Scientist: The target is the bacterial transcription termination/antitermination protein NusG: MEEPKARWYIVHTYSGYEQRVEQTLKEMMRTGQDKGYIKDVLVPTEKVIELVRGQKKTSTRKFFPGYVLVKMIFNDESWYMVQSIPRVTGFVGSKTRPIPLSDAEAERIIQTVEQRQEQPRPKFHFEKGDEVRVIDGPFANFNGIVDDVNYDKGKLKVIVSIFGRPTPVELDFVQVSKS

The starting minibinder is: SREERIRRLREQLRKAQEEYASLEEMMQRAERQYGEDGSEETRKRILNLLFYMGYVNERIERLKAEIAALQ

The two are predicted to dock like this:
Amino acid sequence: MEEPKARWYIVHTYSGYEQRVEQTLKEMMRTGQDKGYIKDVLVPTEKVIELVRGQKKTSTRKFFPGYVLVKMIFNDESWYMVQSIPRVTGFVGSKTRPIPLSDAEAERIIQTVEQRQEQPRPKFHFEKGDEVRVIDGPFANFNGIVDDVNYDKGKLKVIVSIFGRPTPVELDFVQVSKS
Amino acid sequence: SREERIRRLREQLRKAQEEYASLEEMMQRAERQYGEDGSEETRKRILNLLFYMGYVNERIERLKAEIAALQ
């Protein structure tokens, strides 16, 4: 019999309560109330520099507001422990089938947040031929077809119809939405 | 003018907030579908939606900061 493995799950909370939920989970881990089911907790945050009244200030922002990553052995007991935490609304997925993240997917989330503190370029799952909608920039609201994908730089070449003419444009992954 | 820049930024903010709300609705539908079929395709769609929501939220926060800097 294989031992149950801890996997990363995504827990939804009320916006603004992510750190409180994280603190509750870590306290349960420290005191043993979690019975060892909870292995790690992460609220993905980034530091940003912004101008407030003309002055630069460093602030902390959640990349995924309302979400907390939890590495845990998932079963009915551990589910109930997490669900009972104030301001937790549930696990991402369904009531009976939370989505687990693969190690690669969890690492991608973690690295995306870490890299955004330097120069983040998120990786999306786009392929040549995908139909997309431009959601930001001068071509917002146009539809297009992905012609090329550069995952290393986070760039797409999208063929957009402009005045009936197919026009190749270079866009960042964040400027498009898969249709 | 300064007032025109603020007006333009506020319109951009409104549109980004509407897109975030639309993504939330898409997420709820995707989670319901996942509850019904448990498919890898739907699981990946949920993750892609989560990332899109993160990037739209970043744009919302940037626009709020730009507006605040002009006031």

Colleague: All structures and outcomes here come from computation, not experiment.

Scientist: Binder Tyr34, in helix 1, rests on target Gly93, Arg97 and Ile99. In helix 2, Leu50 contacts target Ile10, Phe64 and Tyr67, and Ala69 grazes target Leu51. Would a design with p.Tyr34Leu, p.Leu50Val and p.Ala69Gln bind better or worse?

Colleague: Far worse, by prediction, with no reliable placement on the target. Shrinking two packing residues may be responsible, but the effects can't be separated.

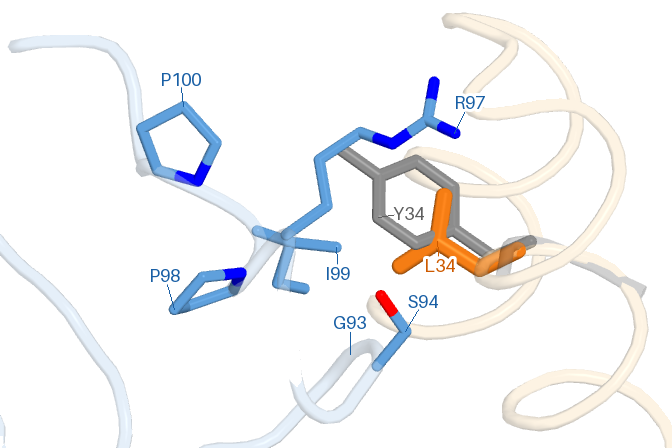
p.Tyr34Leu overlaid on the earlier pose near target Gly93, Arg97 and Ile99, with the old side chain gray, the new orange and the target blue. Dashes in these pictures mark polar contacts in a single prediction; the text follows the consensus of the predictions, so the two can differ.

Scientist: In binder helix 2, Tyr55 lies against target Phe63, Arg116 and Pro122, while Arg59 has no steady partner. Are p.Tyr34Arg, p.Tyr55Asp and p.Arg59Gly together likely to harm binding?

Colleague: Yes, likely very harmful. The binder shifts, with Arg34 hydrogen-bonding to the backbone of target Arg97 and Asp55 forming a salt bridge with target Arg116. These may not repay the lost aromatic packing, and glycine can destabilize a helix.

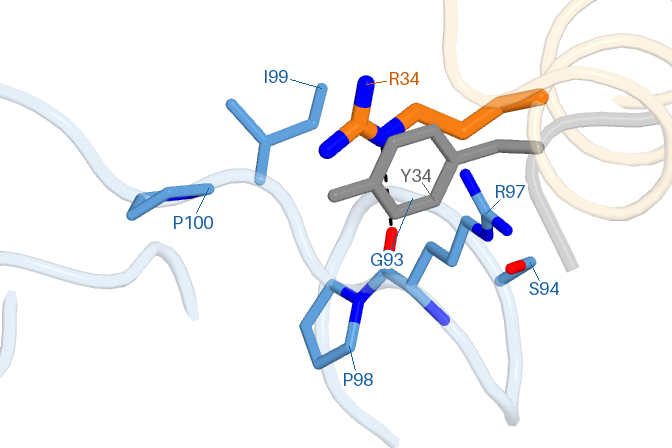
p.Tyr34Arg near target Gly93, Arg97 and Ile99.

Scientist: Binder Glu61, in helix 2, leans on target Arg61. Does p.Glu61Lys compromise recognition?

Colleague: Yes, predicted recognition suffers. Lysine keeps that contact and hydrogen-bonds to the backbone of target Lys62, but the binder moves, bringing its Arg62 near target Arg121. Like charges probably repel, so the starting design stays.

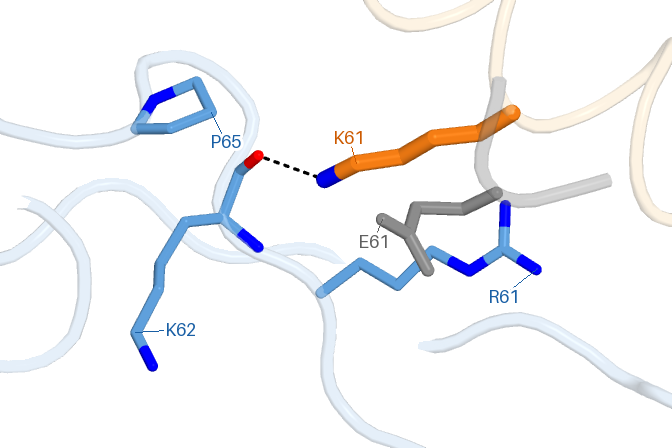
p.Glu61Lys with target Arg61, Lys62 and Pro65.

Scientist: Binder Asn48, in helix 2, only brushes target His125. Suppose p.Asn48Phe were introduced?

Colleague: Probably little change in binding. The ring meets target Phe124 and Val174 in a shifted pose, without evident benefit, and isn't kept.

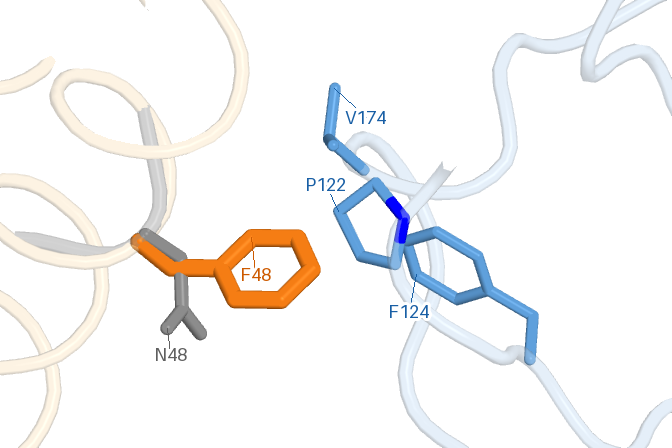
p.Asn48Phe with target Phe124 and Val174, the old binder overlaid on the new pose.

Scientist: Would p.Leu50Phe alone, at the contact with target Ile10, Phe64 and Tyr67, compromise the binder's hold?

Colleague: Unlikely; the hold would probably tighten. Phenylalanine keeps those partners and reaches target Ile109, apparently filling this hydrophobic, partly aromatic pocket better. Binder Asn57 also gains a hydrogen bond to the backbone of target Phe63. This becomes the best design so far.

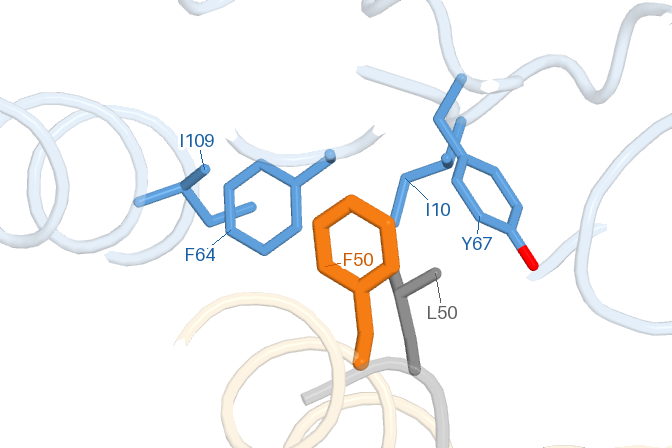
p.Leu50Phe among target Ile10, Phe64, Tyr67 and Ile109.

Scientist: Binder Ala68, late in helix 2, has no lasting target contact. Would p.Ala68Lys bind better or worse than that design?

Colleague: Neither; the prediction is about the same. Lysine finds no partner either, so alanine stays.

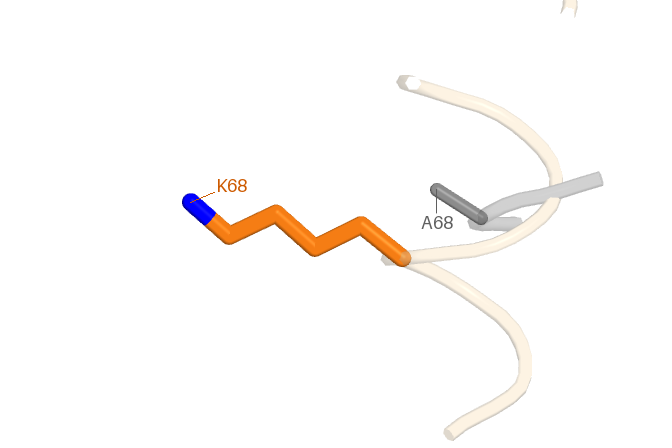
p.Ala68Lys, with no target residue close enough to draw.

Scientist: Binder Tyr34 now also hydrogen-bonds through its backbone to target Arg97. Is p.Tyr34Leu by itself likely to be harmful?

Colleague: Yes, likely harmful. Leucine still touches target Gly93 and Ile99 but loses Arg97 altogether. A broad ring seems to span this loop better.

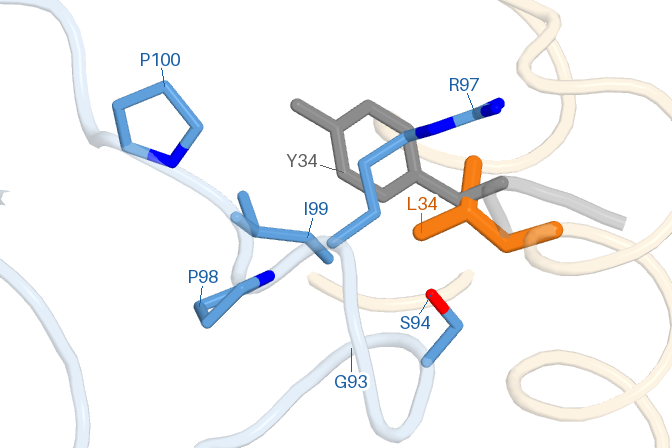
p.Tyr34Leu near target Gly93, Arg97 and Ile99.

Scientist: Binder Phe50 occupies its pocket, Tyr55 meets target Arg116, and Glu61 meets target Arg61. Do p.Phe50Met, p.Tyr55Trp and p.Glu61Met compromise recognition?

Colleague: Yes, in the model. Both methionines keep the old partners, but Trp55 merely grazes target Phe63, and binder Asn57 loses its bond to that residue's backbone. No single substitution can be blamed.

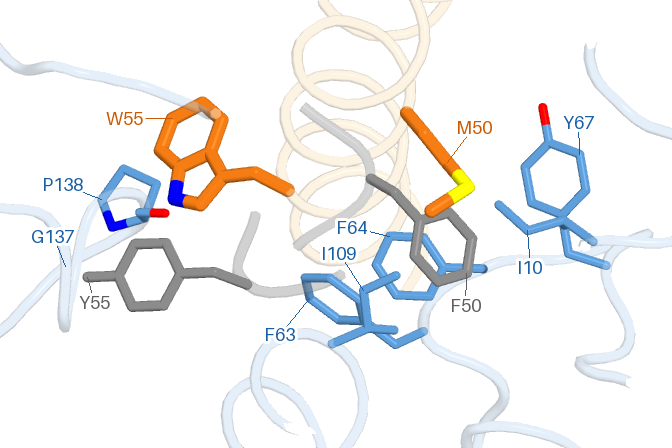
p.Phe50Met and p.Tyr55Trp with target Ile10, Phe63, Phe64, Tyr67 and Ile109.

Scientist: Binder Ser22, in helix 1, has no steady contact. In helix 2, Phe51 touches target Arg108 and Ile109, and Glu58 sits by target Phe63 and Glu46. What would p.Ser22Ala, p.Phe51Met and p.Glu58His do?

Colleague: Binding would likely improve. Met51 nestles against target Ile109 and Thr112, while His58 hydrogen-bonds to target Glu46 and the backbone of target Gln117. Binder Arg29 and Arg45 gain salt bridges to target Asp136, and binder Glu41 to target Arg133. Replacing repulsion with a hydrogen bond plausibly helps, though credit is shared. All three carry forward.

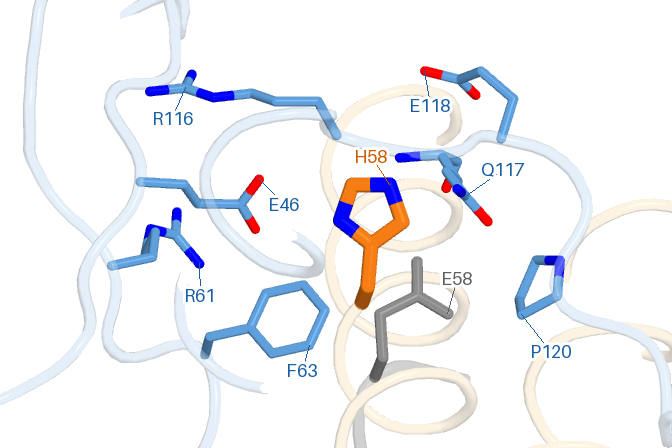
p.Glu58His with target Glu46, Phe63 and Gln117.

Scientist: Binder Arg43, in helix 2, pairs with target Glu105 and bonds to the backbone of target Pro100. Binder Asn48 now hydrogen-bonds to target Arg108. Would p.Arg43Asp, p.Asn48Phe and pocket substitution p.Phe50Arg compromise the hold?

Colleague: Yes, likely severely; no dependable pose emerges. An acid facing target Glu105 and a charge in a hydrophobic pocket are both plausible causes.

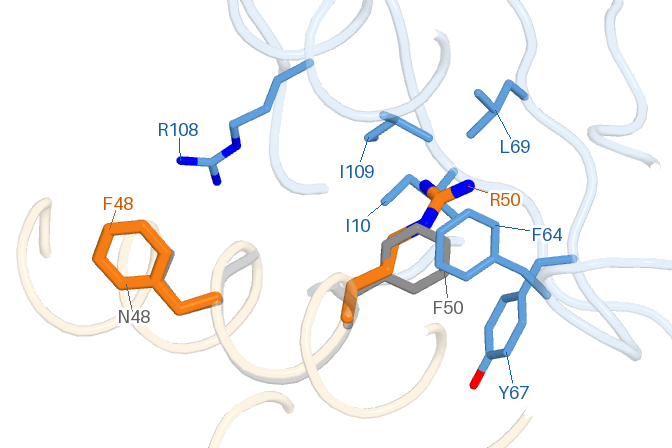
p.Phe50Arg and p.Asn48Phe overlaid on the earlier pose near target Phe64, Tyr67 and Arg108.

Scientist: Binder Gly54, in helix 2, skims target Phe63 and Phe64, and Met51 meets target Ile109 and Thr112. Would p.Asn48Phe, p.Met51Phe and p.Gly54Asp bind better or worse?

Colleague: Far worse, as modelled. Phe48 has no steady partner, Phe51 returns to target Arg108 and Ile109, and Asp54 pairs with target Arg116 while pressing on target Phe64. The binder shifts and loses salt bridges elsewhere, perhaps because there is little room at position 54.

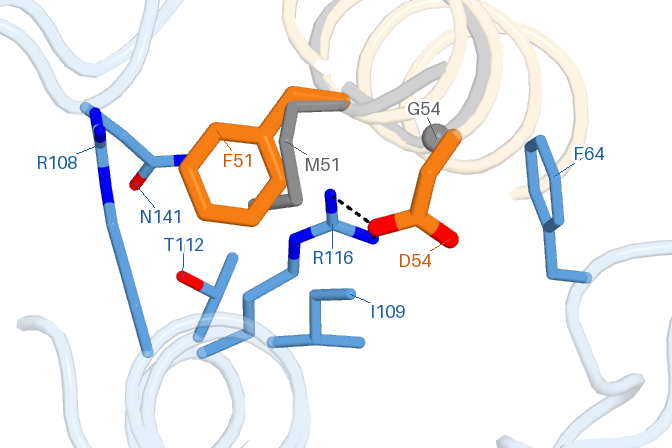
p.Met51Phe and p.Gly54Asp with target Phe64, Ile109 and Arg116, the old binder overlaid on the new pose.

Scientist: Binder Asp37, in helix 1, grazes target Arg97, and Leu47, in helix 2, contacts target Leu101 and Glu105. Are p.Asp37Glu, p.Leu47Ile and pocket substitution p.Phe50Ile likely to be harmful?

Colleague: Yes, likely harmful. Glu37 and Ile47 keep the same partners, but Ile50 reaches only target Phe64. An underfilled pocket is the likeliest explanation.

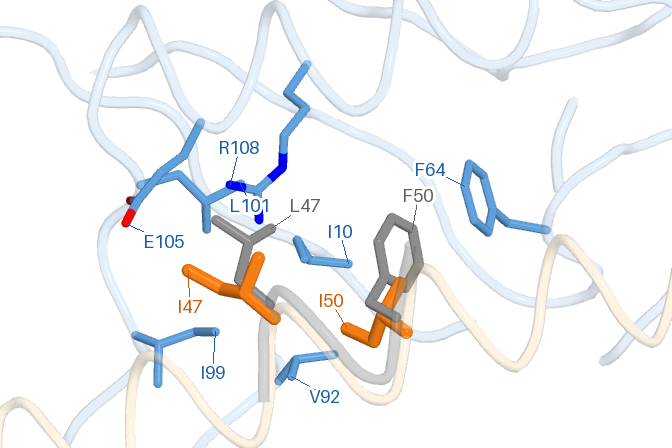
p.Leu47Ile and p.Phe50Ile with target Phe64, Leu101 and Glu105.

Scientist: Binder Tyr34 and Arg43 flank target Ile99, and Tyr55 now touches target Thr112 and Pro120. Do p.Tyr34His, p.Arg43Leu and p.Tyr55Thr compromise recognition?

Colleague: Yes, predicted recognition falls sharply. His34 and Leu43 retain only target Ile99, and Thr55 only target Pro120. Losing packing, hydrogen bonds and the salt bridge to target Glu105 together probably explains it.

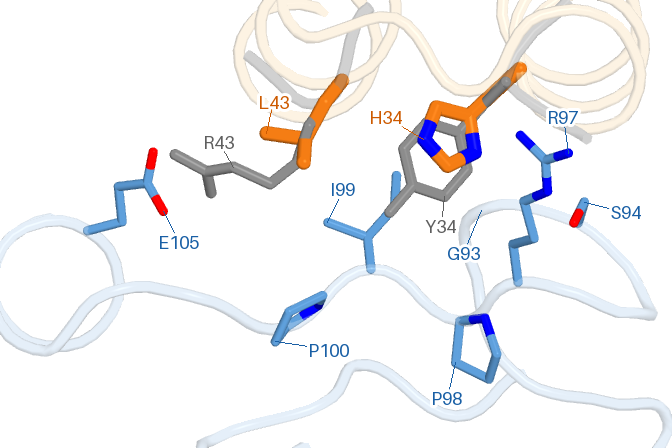
p.Tyr34His and p.Arg43Leu with target Arg97, Ile99 and Glu105.

Scientist: Binder Arg29, in helix 1, pairs with target Asp136, while Gly38, in the loop, skims target Arg97 as Tyr34 rests on it. Suppose p.Arg29Asn, p.Tyr34Trp and p.Gly38Ala were introduced?

Colleague: Probably little change. Trp34 extends to target Ser94 and Pro100, and Ala38 settles against target Arg97, but Asn29 loses the salt bridge. Gains and losses may cancel, and none is kept.

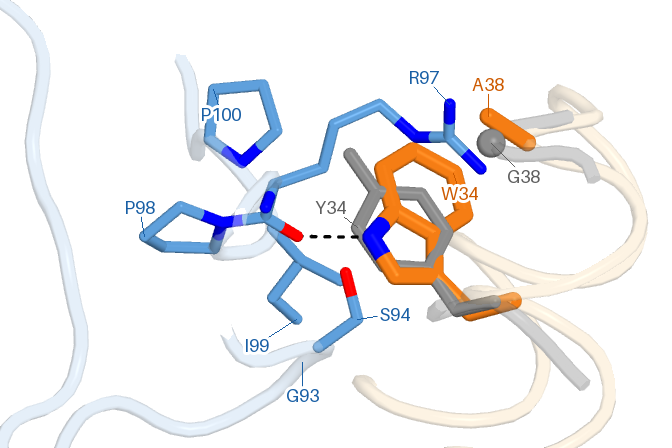
p.Tyr34Trp and p.Gly38Ala with target Ser94, Arg97 and Pro100.

Scientist: Binder Glu31, in helix 1, hydrogen-bonds to the backbone of target Gly93. Would p.Glu31Leu compromise the hold?

Colleague: Yes, likely. Leucine touches target Val92 instead, and binder Tyr34 loses target Gly93 too. That stretch of backbone apparently wants a polar partner.

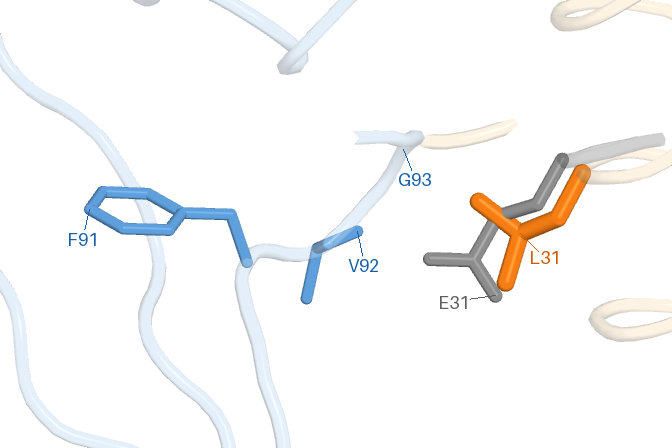
p.Glu31Leu with target Phe91, Val92 and Gly93.

Scientist: Binder Met26, in helix 1, touches target Asp136 and Val174. In helix 2, Tyr52 touches target Pro122 and Val174, and Glu61 forms a salt bridge with target Arg61. Would p.Met26Tyr, p.Tyr52Lys and p.Glu61Tyr bind better or worse?

Colleague: Neither; predicted binding is about the same, so they are dropped. Tyr26 and Lys52 lose steady contact, perhaps offset by Tyr61 lying along target Val48, Glu50 and Arg61 and hydrogen-bonding to that glutamate.

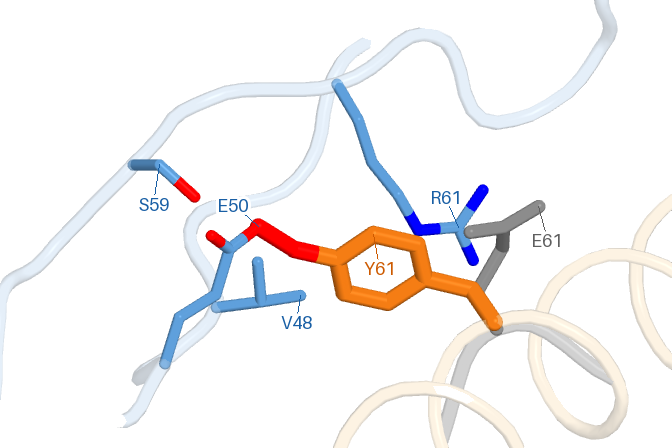
p.Glu61Tyr with target Val48, Glu50 and Arg61, the old binder overlaid on the new pose.

Scientist: Binder Glu36, in helix 1, and Lys64, in helix 2, lack steady partners, while Glu61 pairs with target Arg61. Are p.Glu36Arg, p.Glu61Asn and p.Lys64Glu likely to be harmful?

Colleague: No, likely beneficial. Glu64 takes over the salt bridge, while Asn61 hydrogen-bonds to target Glu46 and the backbone of target Lys62. Arg36 stays free, and binder Met53 gains target Tyr67. The richer polar network may explain it, though no substitution is isolated. This is now the best design so far.

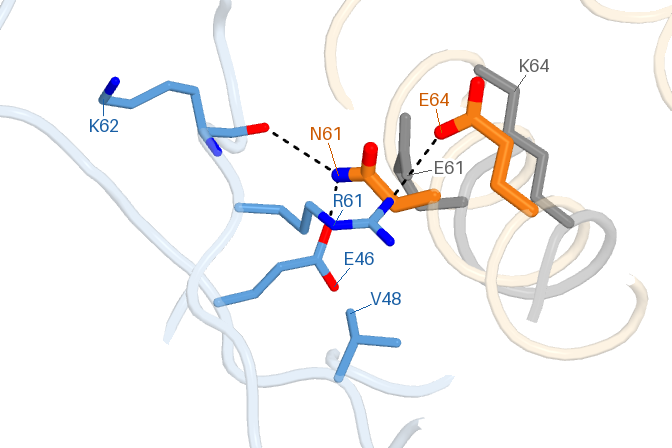
p.Glu61Asn and p.Lys64Glu with target Glu46, Arg61 and Lys62.

Scientist: Binder Asp37 still just brushes target Arg97. Does p.Asp37Glu alone compromise recognition?

Colleague: No, predicted recognition is essentially unaffected. The longer acid remains marginal, and binder His58 loses target Gln117 without apparent cost. Aspartate stays.

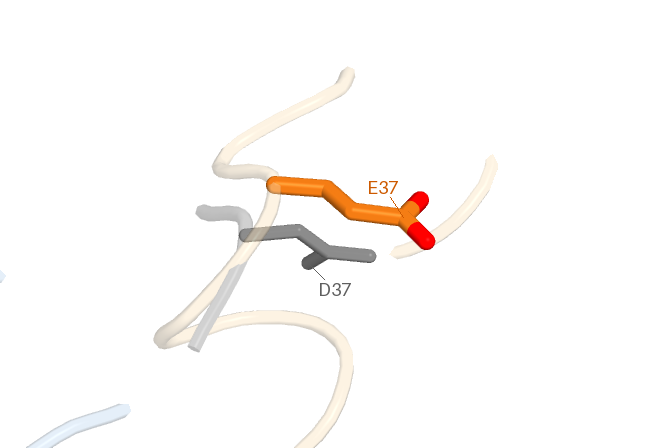
p.Asp37Glu, with no target residue close enough to draw.

Scientist: Which design is best overall?

Colleague: The one carrying p.Ser22Ala, p.Glu36Arg, p.Leu50Phe, p.Phe51Met, p.Glu58His, p.Glu61Asn and p.Lys64Glu, predicted to bind far better than the start: SREERIRRLREQLRKAQEEYAALEEMMQRAERQYGRDGSEETRKRILNLFMYMGYVNHRINRLEAEIAALQ

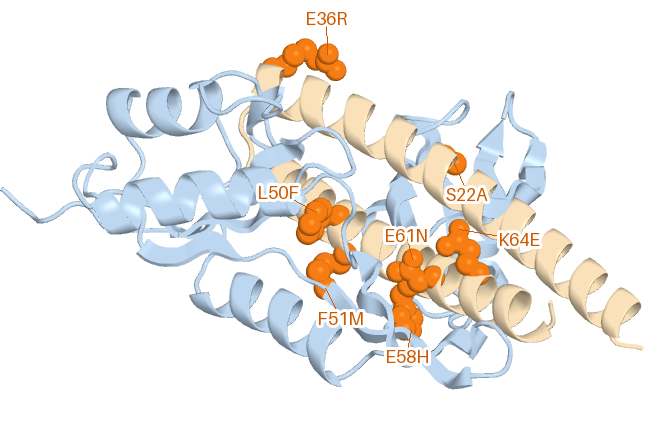
The final complex, with the target pale blue, the binder pale orange and the changed side chains as orange spheres.

Scientist: What does this target want from a binder?

Colleague: The predictions most clearly favor phenylalanine at binder position 50, filling the pocket of target Ile10, Phe64, Tyr67 and Ile109. They also favor a large aromatic at 34 and a hydrogen-bonding glutamate at 31 against the target's Gly93 to Ile99 loop.

Evidence from combined substitutions supports binder Arg43 facing target Glu105, Met51 against target Ile109 and Thr112, a tiny residue at 54 and tyrosine at 55. Near target Glu46 and Arg61, it favors hydrogen-bonding partners at binder 58 and 61 and an acid at 64.

The predictions argue against lysine at binder 61, leucine at 31 or 34 and, less directly, small or charged residues at 50. Extra contacts that displace the binder seem to gain nothing.